Substitutions in a nanobody designed against MobC

The target is the plasmid mobilization relaxosome protein MobC, from Bacteroidales.

Target sequence: MTLTKRISKHGRKPKPEWQRLRNEIKLHLDDGNYAVVKDMAREAGLSLNKFITRAVMGATIRKALTEEEYSMVRSLQGIANNLNQLARCANGMGFDTVASKVDSLLTTTLGLLSKFRM

Starting nanobody, numbered sequentially rather than by an antibody scheme: QVQLQESGGGLVQAGGSLRLSCAGSGRISSSFLMAWFRQAPGKEREFVSSIRLSNGATVYRDSVKGRFTIARDNAANAVYLQMNSLKPEDTAVYYCAAVNLDRLAIYWGQGTQVTVSS

Structure prediction before any mutation:
């Protein structure tokens, strides 16, 4: 991306220092992806620079999990499933105290899983 | 999609009372469990209370049992937490949560601050 020169004289006041476009990012795309991005920007009526900026600023990117974190998530999912099955069984038998404690554990486990936003 | 909005938090003297409200929007069915969690600074978010919508069964954390009461209002699609005999250790951000027991998914509210001064 190219730095934008300051506008002066018969236009608007120059941008404050913190709003100037100073940072350049080099992006390398294969030919197929480049054609797609170019076409998307054309369809939107935007320059490549503006299209990419808007797309990135609007994007939601999920954090990549490490192998250890992925293993932990799968274990927690299994625990949540097992707790749900136990809660259903305890409720069906009228074991209210056990069912209630399992409900709290299930809820806590699902709360932990929500931190990973899978 | 479920959206939750808490209210009723604030500053209260030890021994006082507060009533938290959680209004839900979206599809909340009898297969849901509604819960309250809390998180004090520097501590893990912890379970406080829950109510299973299919049968009204309630659960309380031992440290709040007898002081806190969870209740629902099906007509208003709302859940309440009556907090009596408040202690400084009850100071935390309180979160409402909705748990879809069929999907094993949890949805969070934004949280409301409760501060108990001595």
């Amino acid at each position: 991306m190219t730095l934008t020169k300051r506008i002066s004289k018969h236009g608007r006041k120059p941008k404050p220092e913190w709003q100037r476009l100073r940072n350049e990012i080099k992006l390398h795309l294969d030919d197929g992806n480049y054609a797609v991005v170019k076409d998307m920007a054309r369809e939107a009526g935007l320059s490549l620079n503006k299209f990419i900026t808007r797309a990135v600023m609007g994007a939601t990117i999920r954090k990549a999990l490490t192998e250890e974190e992925y293993s932990m998530v799968r274990s927690l999912q299994g625990i949540a499933n097992n707790l749900n099955q136990l809660a259903r069984c305890a409720n069906g038998m009228g074991f209210d105290t056990v069912a209630s404690k399992v409900d709290s554990l299930l809820t806590t486990t699902l709360g932990l899983l929500s931190k990973f936003r899978m | 999609q479920v959206q939750l909005q808490e209210s009723g938090g604030g500053l209260v003297q030890a021994g006082g009372s507060l009533r938290l409200s959680c209004a839900g929007s979206g599809r909340i069915s009898s297969s849901f469990l509604m819960a309250w969690f809390r998180q004090a600074p520097g501590k893990e978010r912890e379970f406080v209370s829950s109510i299973r919508l299919s049968n009204g069964a309630t659960v309380y954390r031992d440290s709040v049992k007898g002081r806190f009461t969870i209740a629902r209002d099906n007509a208003a699609n709302a859940v309440y937490l009556q907090m009596n005999s408040l202690k400084p250790e009850d100071t935390a951000v309180y979160y409402c949560a909705a748990v879809n027991l069929d999907r094993l998914a949890i949805y969070w509210g934004q949280g409301t601050q409760v501060t108990v001064s001595s």

Binding has not been measured, and every structure and outcome here is a computed prediction.

Round 1 makes the substitution L33Y in the binder's CDR1, and the variant scores below the starting design. The leucine rests against target D103, whereas with tyrosine the nanobody cannot be placed reliably. A long, rigid ring may be too much for this space. The starting design remains the running best.

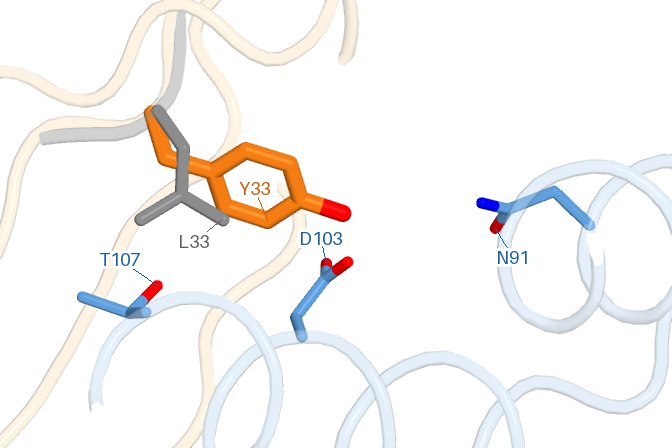
L33Y laid onto the earlier pose, with the old side chain gray, the new one orange, and target N91, D103 and T107 blue. Each close-up shows one of several predicted models, with close polar atoms joined by dashes; only those that persist from model to model count as bonds in the text.

In round 2, V59F in CDR2 is predicted to boost binding. Valine reaches only target S100, while phenylalanine lies across S100, K101 and S104, and the backbone of binder T58 gains a hydrogen bond to S100. The broad ring probably helps by covering more of the helix surface. V59F enters the running best.

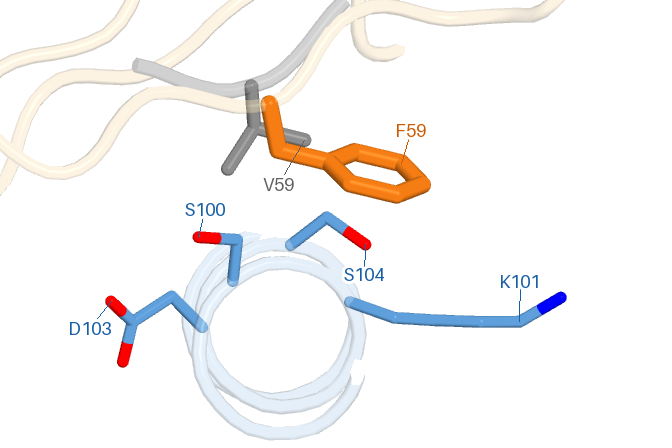
V59F with target S100, K101, D103 and S104.

Round 3 tests L33S+N55R, which scores far below the running best. Before the change, binder L33 touches target D103 and T107, and N55 in CDR2 hydrogen-bonds to target N91. Afterward, no dependable complex emerges. Serine gives up nonpolar surface and arginine replaces a compact amide with a long, charged chain, so either could be responsible.

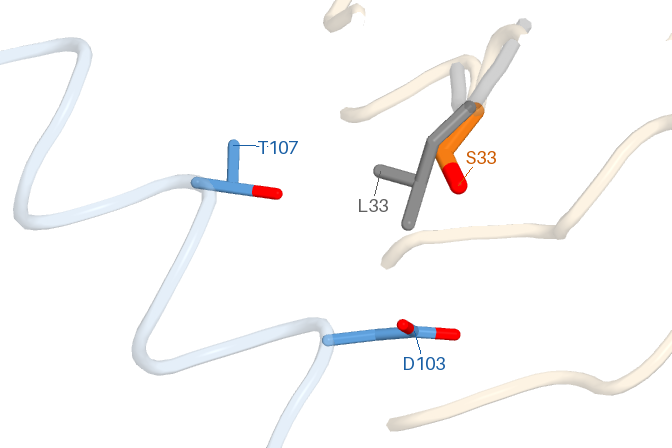
L33S laid onto the earlier pose, beside target D103 and T107.

L104V, in CDR3, follows in round 4 and is predicted to diminish binding sharply. The leucine nestles among target N81, N84, L106 and L110, but the valine variant has no well-defined position on MobC. Valine is also hydrophobic, yet it is shorter and branches nearer the backbone, which suggests that reach matters in this hollow.

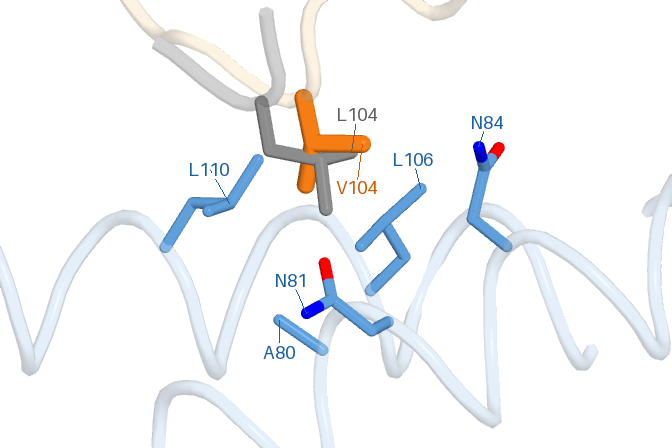
L104V among target A80, N81, N84, L106 and L110.

Round 5 combines A35Q+T58S and scores far below the running best. Binder A35 only grazes target T107, and T58 bonds through its backbone to target S100. With both replaced, the docking becomes uncertain. Serine retains the same backbone groups, so crowding by glutamine is the likelier cause, although this pair cannot establish it.

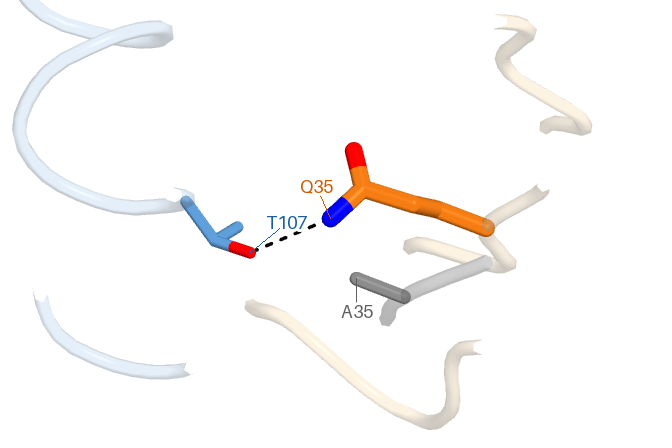
A35Q next to target T107.

Round 6 introduces A57N in CDR2, which is predicted to boost binding greatly. Alanine scarcely meets target S100. Asparagine sits against D96 and S100 and hydrogen-bonds to N91 and the backbone of D96. The longer side chain appears to fill an underused space, with an amide suited to these polar neighbors. The running best now carries A57N+V59F.

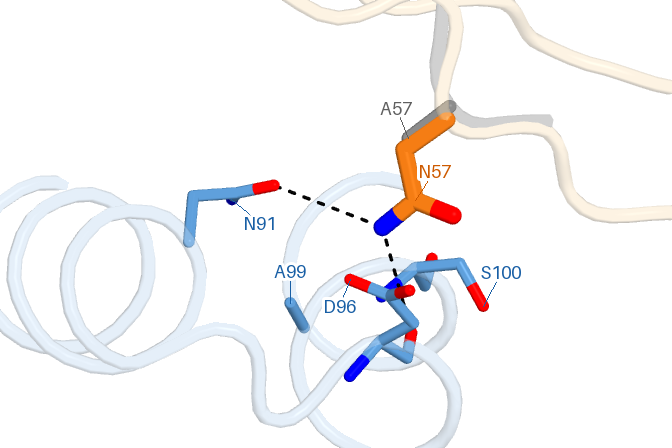
A57N with target N91, D96, A99 and S100.

In round 7, V99I in CDR3 scores about level with the running best. Valine contacts target L110 in this design, and isoleucine contacts both T107 and L110. The extra carbon seems to fit without adding much, and valine stays.

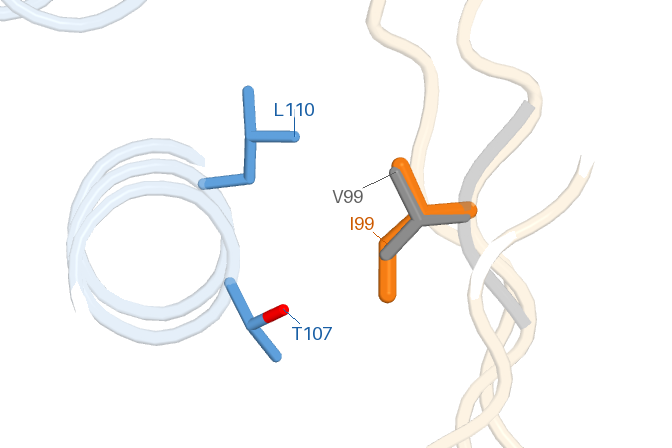
V99I beside target T107 and L110.

Round 8 pairs T58H+L101G, and the variant scores above the running best. Both positions keep their backbone hydrogen bonds, 58 to target S100 and 101 to target N84, while the contacts around them change. Binder D102 gains a hydrogen bond to target N84, binder W108 meets target G111, and binder V99 moves from target L110 to T107. Binder R52 and L104 lose close packing with target D103 and N84, respectively. Glycine may let CDR3 settle more comfortably, but its share cannot be separated from that of histidine. Both are carried forward.

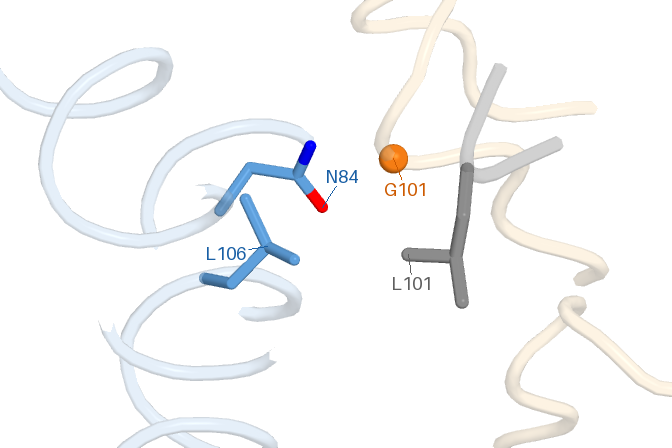
L101G with target N84 and L106.

With R52K in CDR2, round 9 is predicted to diminish binding severely. Lysine preserves the salt bridge to target D103 but loses the contact that arginine makes with target N91. Hydrogen bonds from binder N55 and N57 to N91 also disappear, as does that from binder D102 to target N84. Charge alone seems insufficient, and arginine's flat guanidinium group may help organize the surrounding network.

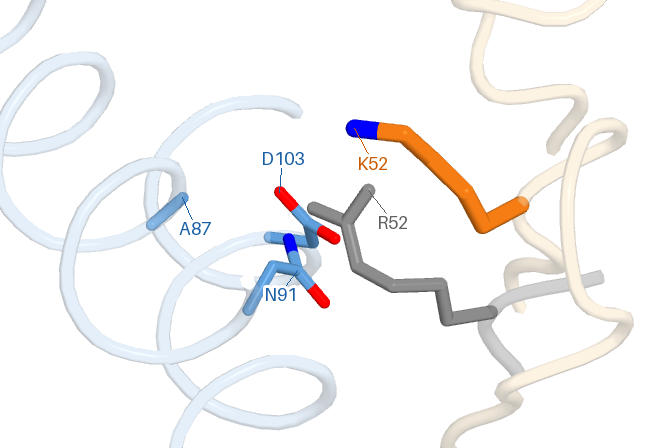
R52K with target A87, N91 and D103.

Round 10 restores two starting residues through N57A+F59V and scores far below the running best. Position 57 trades its hydrogen bonds to target N91 and D96 for a glancing touch on S100, and position 59 loses target K101 and S104. The result agrees with the separate gains in rounds 2 and 6.

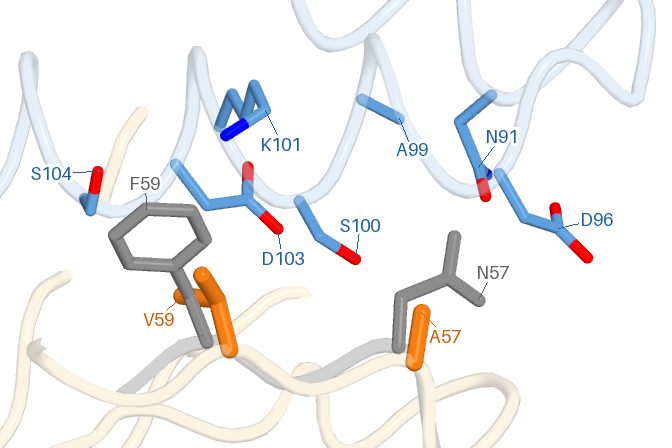
N57A+F59V with target N91, D96, S100, K101 and S104.

N57Y, in round 11, leaves predicted binding essentially unchanged. Tyrosine forgoes the hydrogen bonds to target N91 and D96 and instead leans on G94, D96 and A99. Broader surface contact apparently compensates for the lost bonds. The running best keeps asparagine.

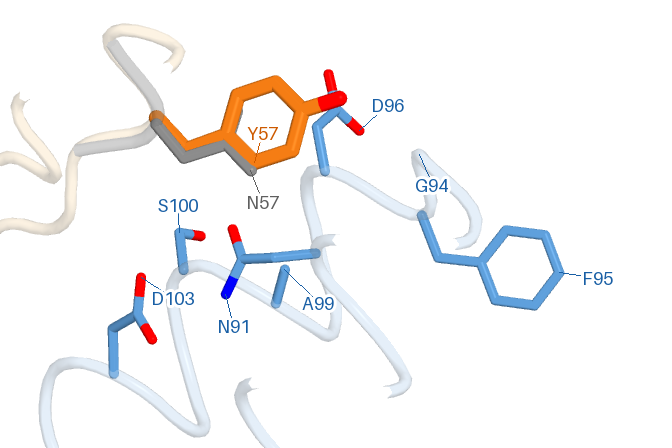
N57Y near target N91, G94, D96 and A99.

Round 12 applies L33P+F59M, which scores far below the running best. The nanobody shifts on MobC: position 33 moves from target D103 to L106, and methionine touches D103 and S104 where phenylalanine covers S100, K101 and S104. Binder S31 gains a backbone hydrogen bond to target N84, and binder F32 meets N81 and N84. However, binder F47 leaves target S104, and binder R52 and N55 leave target N91. Proline may reshape CDR1, and losing the ring may loosen CDR2, but the effects are entangled.

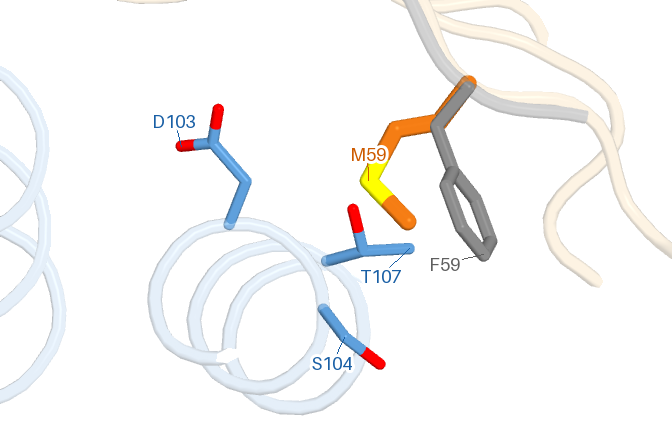
F59M with target D103, S104 and T107, the old binder laid onto the new pose.

In round 13, N55D is predicted to diminish binding strongly. Asparagine hydrogen-bonds to target N91, whereas the aspartate variant yields no trustworthy arrangement. The two residues are similar in size, so the likely causes are the loss of a hydrogen-bond donor or a new negative charge on a loop facing target D96 and D103.

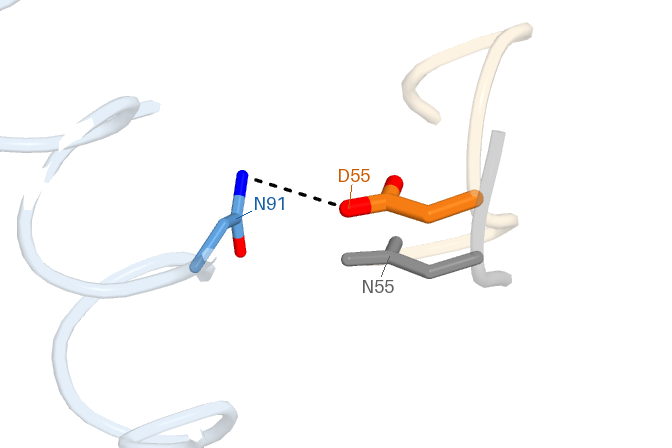
N55D beside target N91.

Round 14 places I106K in CDR3, and the result scores far below the running best. Isoleucine lies against target L110, and with lysine the binding mode is unresolved. Burying a charge against leucine is costly, which plausibly explains the drop.

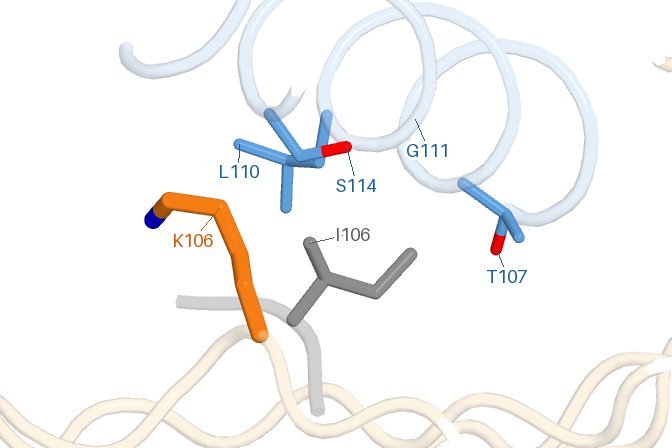
I106K laid onto the earlier pose, with target T107, L110, G111 and S114.

N57L+D102G, in round 15, scores on a par with the running best and is not adopted. Leucine keeps contact with target D96 without asparagine's hydrogen bonds. Glycine merely brushes target N84, giving up the hydrogen bond there and the salt bridge to target R88, and binder H58 loses its backbone bond to target S100. The contacts do not explain why these losses cost so little.

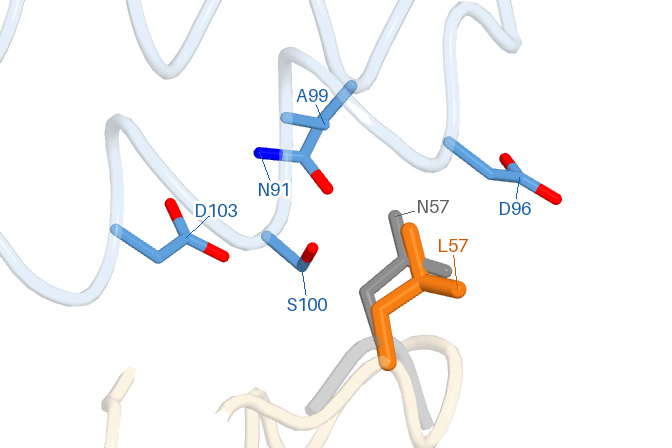
N57L with target N91, D96, A99, S100 and D103.

Round 16 tries H58S, with no appreciable change in predicted binding. The backbone hydrogen bond to target S100 gives way to a faint contact, and the running best retains histidine. This tolerance of serine points, indirectly, to A35Q as the problem in round 5.

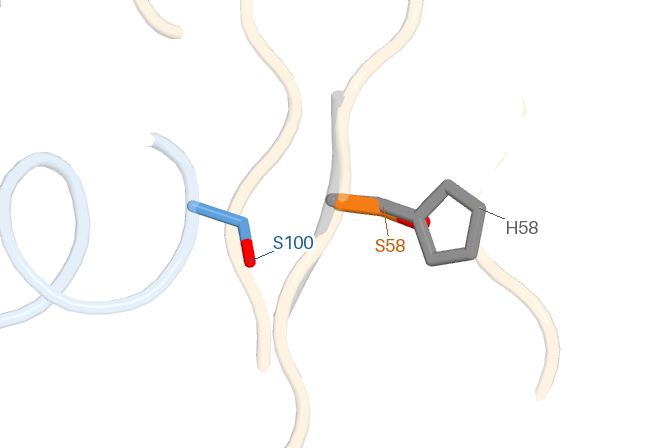
H58S next to target S100.

The best design overall is the one from round 8, A57N+T58H+V59F+L101G, which scores far above the start and has a confidently predicted interface.

Its sequence: QVQLQESGGGLVQAGGSLRLSCAGSGRISSSFLMAWFRQAPGKEREFVSSIRLSNGNHFYRDSVKGRFTIARDNAANAVYLQMNSLKPEDTAVYYCAAVNGDRLAIYWGQGTQVTVSS

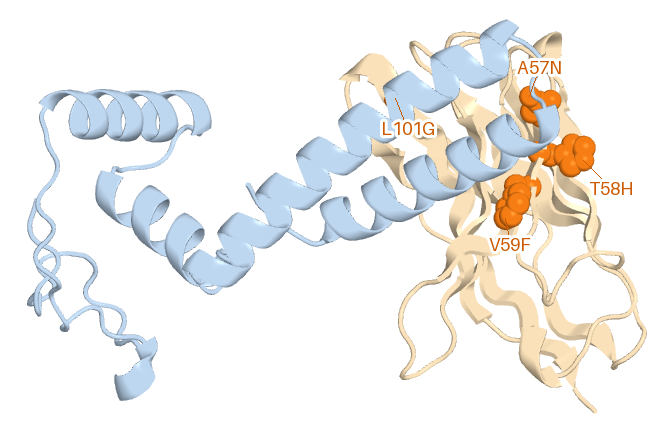
The whole complex, with MobC pale blue, the nanobody pale orange, and the side chains changed by A57N+T58H+V59F+L101G as orange spheres.

Against this helical face of MobC, the predictions favor a CDR2 with arginine at 52 to pair with target D103, a neutral amide at 55 for target N91, and an aromatic ring at 59 over target S100, K101 and S104. Position 57 seems to need enough size to reach target D96 more than any particular hydrogen bond: asparagine and tyrosine both serve, as does leucine alongside D102G. Position 58 is permissive, glycine is accommodated at 101, and the salt bridge from 102 appears dispensable, at least together with N57L.

The predictions also favor keeping the binder's aliphatic L33, L104 and I106, the latter two against target L110. Framework residues F37, E44, F47 and W108 complete the modelled interface but are not varied here. The changes to avoid are tyrosine at 33, lysine at 52 or 106, aspartate at 55, a return to small side chains at 57 and 59, and shortening 104 to valine. Serine or proline at 33, glutamine at 35, arginine at 55 and methionine at 59 are also suspect, although each is seen only in a pair.